The target is a transcriptional regulator from Actinomycetota, possibly a single domain of the full protein. The site in question is mostly helical, with a short stretch of strand and a few loop residues, and the binder is a nanobody.

Target sequence: MFDTDQYWVQAAPFRALVARFLDLTGLPWPLIARHAGVPPAVVHRLLYGRDGRAPGRIPSDCARRLLAVDETQLVRLARDRYR

Starting nanobody: QVQLVESGGGLVQAGGSLRLSCAASGFTRSIFAARWYRQAPGKEREWVAAILDPDGSGYYADSVKGRFTISRDNAKNTVYLQMNSLKPEDTAVYYCNVIDDRSPALGSLYWGQGTQVTVSA

Here is the predicted structure of the unmutated complex.
């Protein structure tokens, strides 16, 4: 029984994932947060840290939402916005 | 250089099972995270499952929770999707992607070409 309480997960892979969404699309990070359904504060801390420190962990529901993002839908959103 | 090959798709009757594989080649390091998506004809691609590390729990879309299990084998650089209790609405082309542990920036998201899963009533 090892799955009973995973509320916080390692942040670094998700910082990388959000950075890739930004690089792929050129979208402002708040739109990435809205599309993923993740609180803006979590995405802001992933990208810029707080007091010069990157977060070590993030909530598991935020991680799940970021993993569920389809990059092709983000590219389409960017095309519509920056036409 | 890096390539992903999905396999294990096929035709199966409702209630049956299939195991999809996503084999990564050209990598010099282990897979860090992986995801499965699917796309049925005339529909938008939808996320199915994800796994972050070999010891972590899988994450699933509501439509497949309890029926599908994502796993990985780092020795083989391969990600699996075990699909049980299959339904006709699971019919789709299934795609994987992987993220390695050293490339947080550009070019580290890799997609395969897909494997067809067809579930007959």

Residues are numbered sequentially along each chain, not by an antibody scheme. Nothing here is measured: the structures are predicted, and the effect of each substitution is inferred from the modelled interface. Each round modifies the baseline, meaning the best design so far.

## Round 1: D55N/G107L/S108R

Binder D55 lies in CDR2, and G107 and S108 in CDR3. The starting nanobody has no reliable placement on the target, so their contacts are unknown. The model suggests that D55N/G107L/S108R leaves affinity higher than before, and this becomes the baseline.

L107 and R108 both graze target R20, while N55 finds no consistent partner. Larger CDR3 side chains may give the loop something to rest on, but the three substitutions cannot be credited separately.

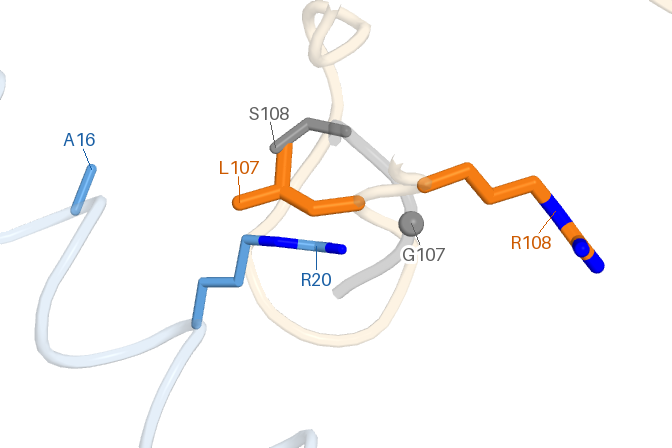
G107L/S108R near target A16 and R20, with old side chains in gray, new ones in orange and target residues in blue. Each close-up shows one of several predicted models, with close polar atoms joined by dashes; only those that persist from model to model count as bonds in the text.

## Round 2: L109Q

Binder L109, in CDR3, rests against target E71. Predicted affinity with L109Q shows no real departure from the baseline, which stays.

Q109 keeps the contact and adds a hydrogen bond to E71. An exposed hydrogen bond often gains little, since both partners give up water to form it.

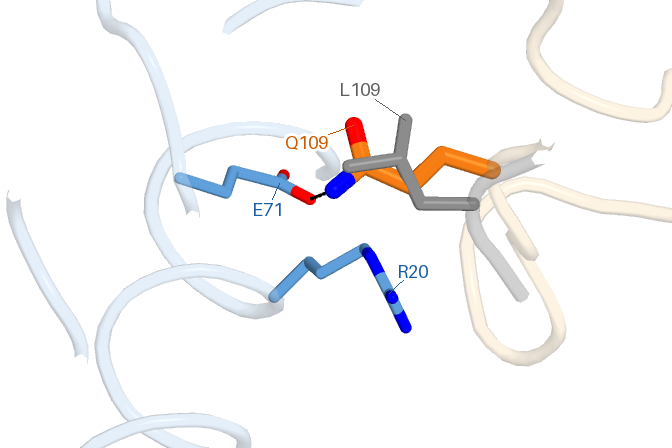
L109Q with target R20 and E71.

## Round 3: F32V

Binder F32, in CDR1, lies against target P13 and A16. With F32V, modelled affinity is essentially retained, and the baseline keeps F32.

The shorter valine makes no lasting contact with the target, so the ring's contacts seem to contribute little at this stage.

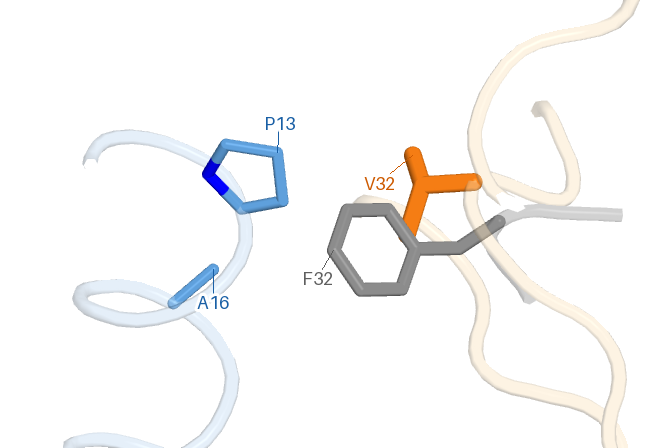
F32V with target P13 and A16.

## Round 4: D53I/I99L

Binder D53, in CDR2, has no regular partner, and I99, in CDR3, brushes target L17, R20 and E71. Against the baseline, D53I/I99L is predicted to bind more strongly, and both substitutions carry forward.

I53 also stays clear of the target, and L99 only skims L17 and E71. The contacts do not explain the gain or show which substitution supplies it.

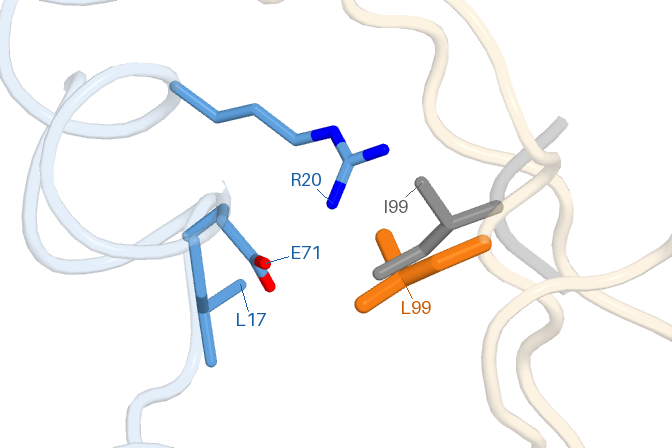
I99L with target L17, R20 and E71.

## Round 5: L52Y

Binder L52, in CDR2, sits against the hydrophobic target residues F14 and L67. The model suggests that L52Y lowers affinity, so leucine stays.

The pose shifts, and Y52 meets V9 and F14 but not L67. Binder F32, A33 and L107 gain contacts with target F14, L67 and L17, respectively. Binder W47 loses R64, while D100 and P104 lose R20. The ring may be too large to fit without displacing the nanobody.

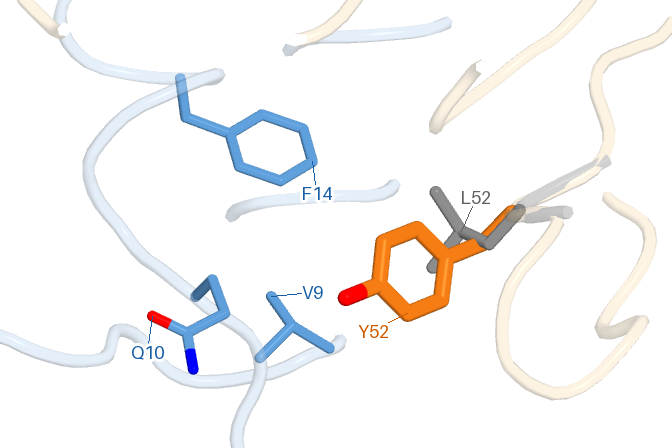
L52Y with target V9, Q10 and F14, the old binder laid onto the new pose.

## Round 6: L109G

Binder L109 still leans on target E71. Computed affinity for L109G improves on the baseline, and glycine is adopted.

G109 makes only a glancing contact with target R20, but CDR3 resettles: L99 now presses on R20, L106 on D23 and L107 on A16. Binder D100 loses its backbone hydrogen bond to R20, and P104 loses its contact there. Since glutamine made no difference, the benefit plausibly comes from the room or backbone freedom that glycine provides.

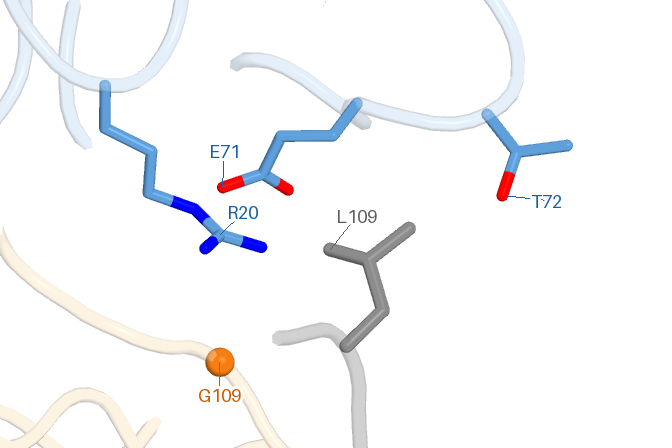
L109G with target R20, E71 and T72.

## Round 7: A33I

Binder A33, in CDR1, only just reaches target L67. With A33I, predicted affinity improves, giving a new baseline.

I33 nestles against target L17 and L67, probably filling hydrophobic space that alanine left open. Binder F32 gains contact with A16, W47 with L67 and L52 with P13. In exchange, L52 leaves L67, L106 leaves D23, and R45 loses a backbone hydrogen bond to target Q73.

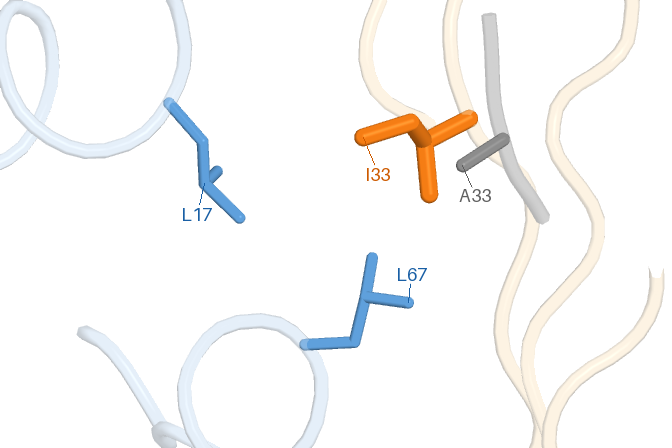
A33I with target L17 and L67.

## Round 8: S57N

Binder S57, in CDR2, has no persistent contact with the target. S57N and the baseline come out about equivalent in predicted affinity, and serine stays.

N57 finds no partner either, as might be expected of a mild polar exchange outside the interface.

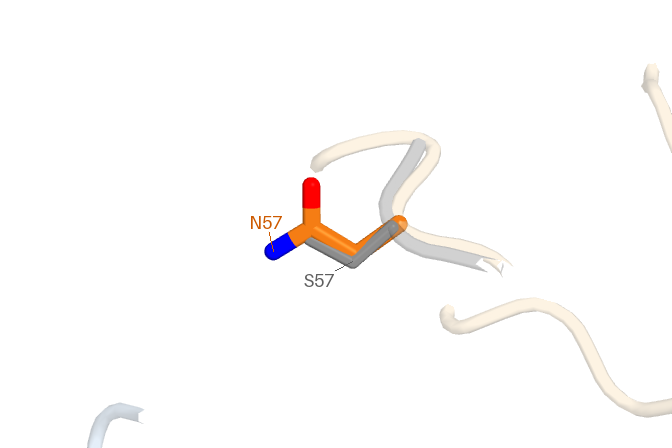
S57N, with no target residue close enough to be drawn.

## Round 9: Y59D/R108L

Binder Y59, in CDR2, spans target V9, F14, A63, R64 and L67. R108, in CDR3, lies along target L24 and V75. The model suggests that Y59D/R108L leaves affinity far lower than before, and the pair is dropped.

The nanobody no longer has a dependable placement, so no new contacts can be assigned. Exchanging a broad ring for a short, charged side chain on a largely nonpolar patch is the likelier cause, though this round alone cannot separate the two substitutions.

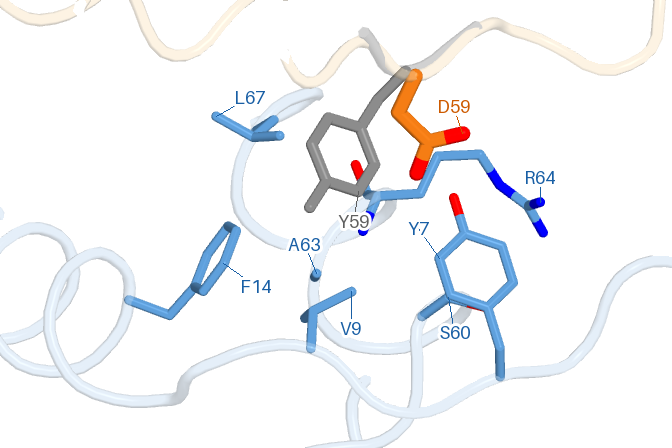
Y59D with target Y7, V9, F14, S60, A63, R64 and L67, the variant laid onto the earlier design's pose.

## Round 10: L99Q/R108I

In CDR3, binder L99 rests on target R20, and R108 on L24 and V75. Predicted affinity for L99Q/R108I declines steeply from the baseline, which is kept.

Both new residues make only faint contacts, Q99 with L17, R20 and E71, and I108 with R20, L24 and E71. Binder F32 loses A16, and R35 loses its hydrogen bond to the backbone of target V69. A polar residue at 99 or a β-branched one at 108 could unseat the loop, and either or both may be responsible.

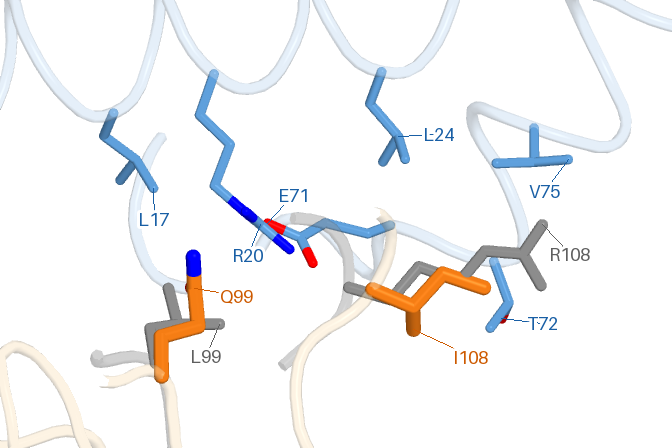
L99Q/R108I with target L17, R20, L24, E71, T72 and V75.

## Round 11: L52F

Binder L52 now contacts target P13 and F14. With L52F, modelled affinity is greatly diminished, and the substitution is set aside.

F52 holds P13 alone. Binder L107 gains A16, but F32 loses it, I33 loses L17, and D100 loses a backbone hydrogen bond to R20 that had reappeared in the baseline. Both aromatics fare worse than leucine, which points to ring bulk more than to tyrosine's hydroxyl.

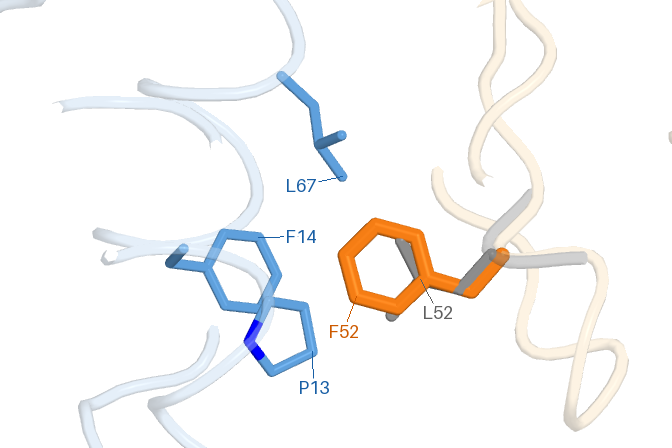
L52F with target P13, F14 and L67.

## Round 12: L52A

The starting point is again binder L52 against target P13 and F14. L52A is predicted to bind about as well as the baseline, so leucine remains.

A52 keeps F14, while binder I31 moves onto target A12 and P13, and P54 onto P13. F32 loses P13 and A16, and D100 loses its bond to R20. Neighbouring residues seem able to compensate for a small side chain here more readily than they accommodate a ring.

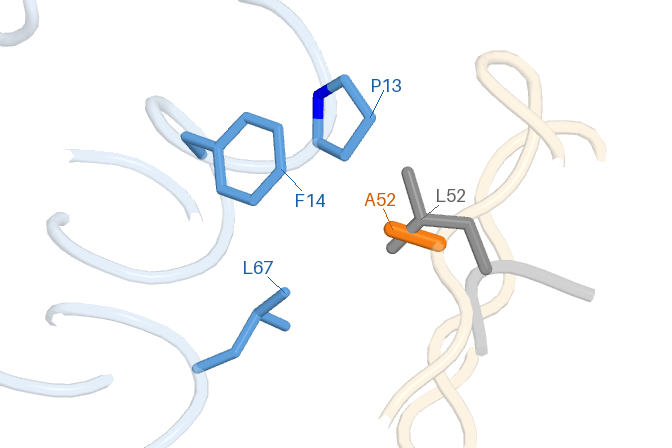
L52A with target P13, F14 and L67.

## Round 13: R108L

Binder R108 contacts target L24 and V75. The model suggests that R108L by itself leaves affinity roughly where it was, and arginine stays.

L108 lies against L24, E71 and T72, so a positive charge appears unnecessary here. This points to Y59D as the main cause of the loss in round 9. It does not settle round 10, because isoleucine and leucine differ in shape.

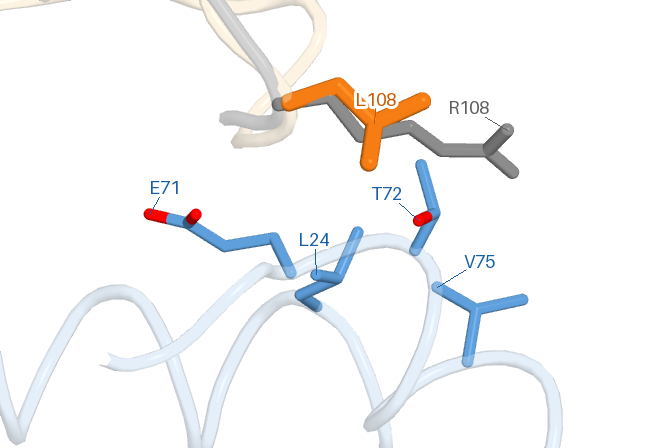
R108L with target L24, E71, T72 and V75.

## Round 14: F32V/I33F/L107R

Binder F32 touches target P13 and A16, and I33 touches L17 and L67. L107 lies across R20, D23 and L24, with a backbone hydrogen bond to R20. Predicted affinity for F32V/I33F/L107R falls far below the baseline, and none of the three is kept.

V32 grazes P13, and F33 meets P13, F14 and L67. R107 contacts A16 and R20 and hydrogen-bonds to the A16 backbone. Binder R35 and Y37 gain contacts with L67, but L52 loses F14 and R108 loses L24 and V75. F32V was neutral on an earlier baseline, so suspicion falls on crowding at 33 or a positive charge beside target R20, though neither is tested alone.

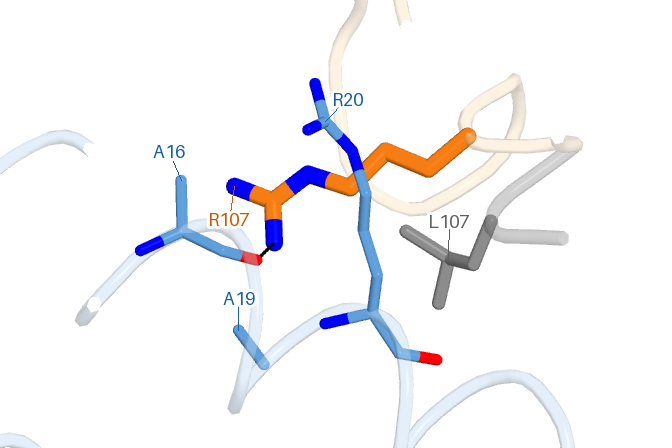
L107R with target A16, A19 and R20, the old binder laid onto the new pose.

## Round 15: L52I/A105G

Binder L52 rests on target P13 and F14, while A105, in CDR3, has no stable contact. With L52I/A105G, computed affinity improves, and the pair becomes the baseline.

I52 reaches L67 as well as P13 and F14, and G105 brushes target A19. Binder L107 gains A16, whereas F32 loses A16, I33 loses L17 and D100 loses its bond to R20. Isoleucine may suit this patch better, or glycine may relax CDR3; the credit cannot be divided.

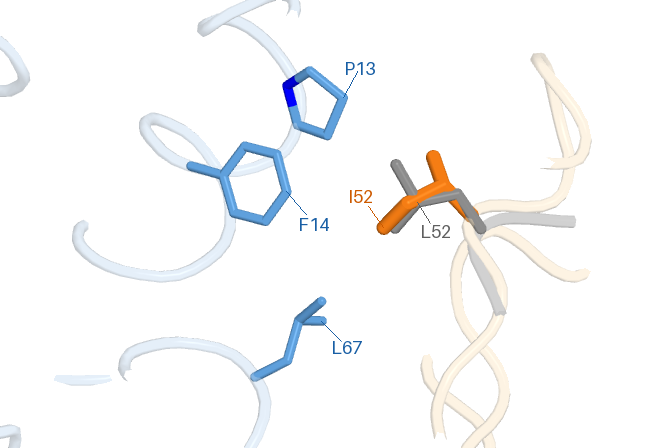
L52I with target P13, F14 and L67.

## Round 16: R29H/S57N

Neither binder R29, in CDR1, nor S57, in CDR2, holds on to the target. R29H/S57N is about equivalent to the baseline in predicted affinity and is not adopted.

H29 and N57 also remain unengaged, which probably explains the lack of effect.

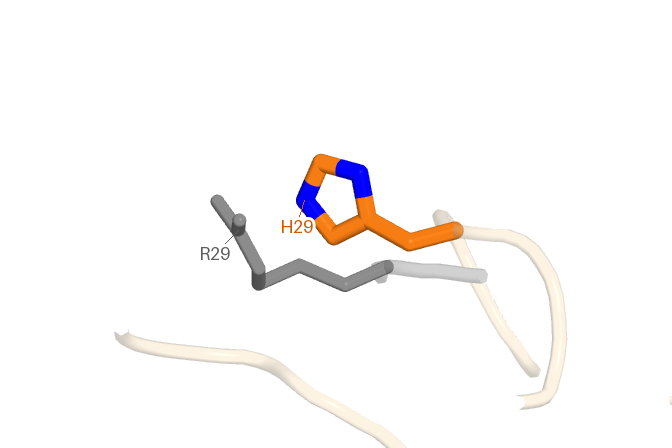
R29H, with no target residue close enough to be drawn.

## The resulting design

The best design is the one from round 15, carrying A33I/L52I/D53I/D55N/I99L/A105G/G107L/S108R/L109G. It is predicted to bind far better than the start, and its interface is modelled with confidence.

Final nanobody: QVQLVESGGGLVQAGGSLRLSCAASGFTRSIFIARWYRQAPGKEREWVAAIIIPNGSGYYADSVKGRFTISRDNAKNTVYLQMNSLKPEDTAVYYCNVLDDRSPGLLRGYWGQGTQVTVSA

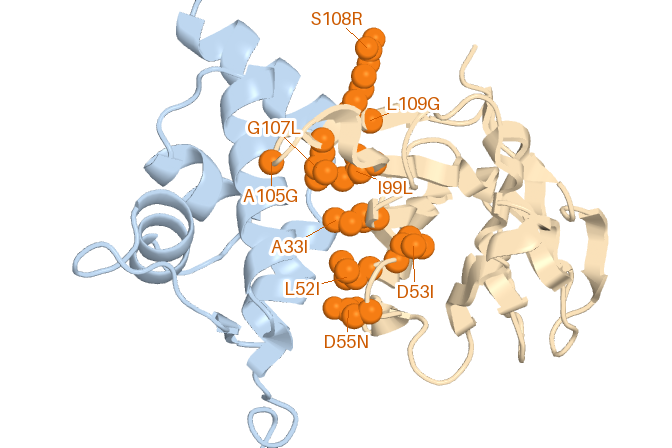
The whole final complex, with the target in pale blue, the binder in pale orange and side chains that differ from the start as orange spheres.

## What this target wants

The predictions favor hydrophobic coverage of target P13, F14 and L67. Binder I33, W47, A50, I52 and Y59 surround L67, and F32 adds contact with P13. Position 59 appears to need a broad side chain such as tyrosine, which also covers F14, A63 and R64. Isoleucine suits 33, and aliphatic side chains suit 52.

Along the target helix from A16 to D23, the favored design places leucines at binder 99, 106 and 107, with a backbone hydrogen bond from 107 to R20. Glycine is preferred at 109, while 108 accepts arginine or leucine.

Polar contacts border this core, although no round varies the residues that make them. Binder R35 hydrogen-bonds to the backbone of target L67 and V69, and Y37 to that of V69. Salt bridges join binder R35 to target E71, E44 to R76 and R45 to D70. Binder K65 near target R64 remains a possible repulsion.

The predictions argue against aromatic rings at 52 and aspartate at 59. Q99, I108, F33 and R107 call for caution, having appeared only in combinations that fared much worse. The polar exchanges tried at 29 and 57, which make no steady contact with the target, offer no predicted gain.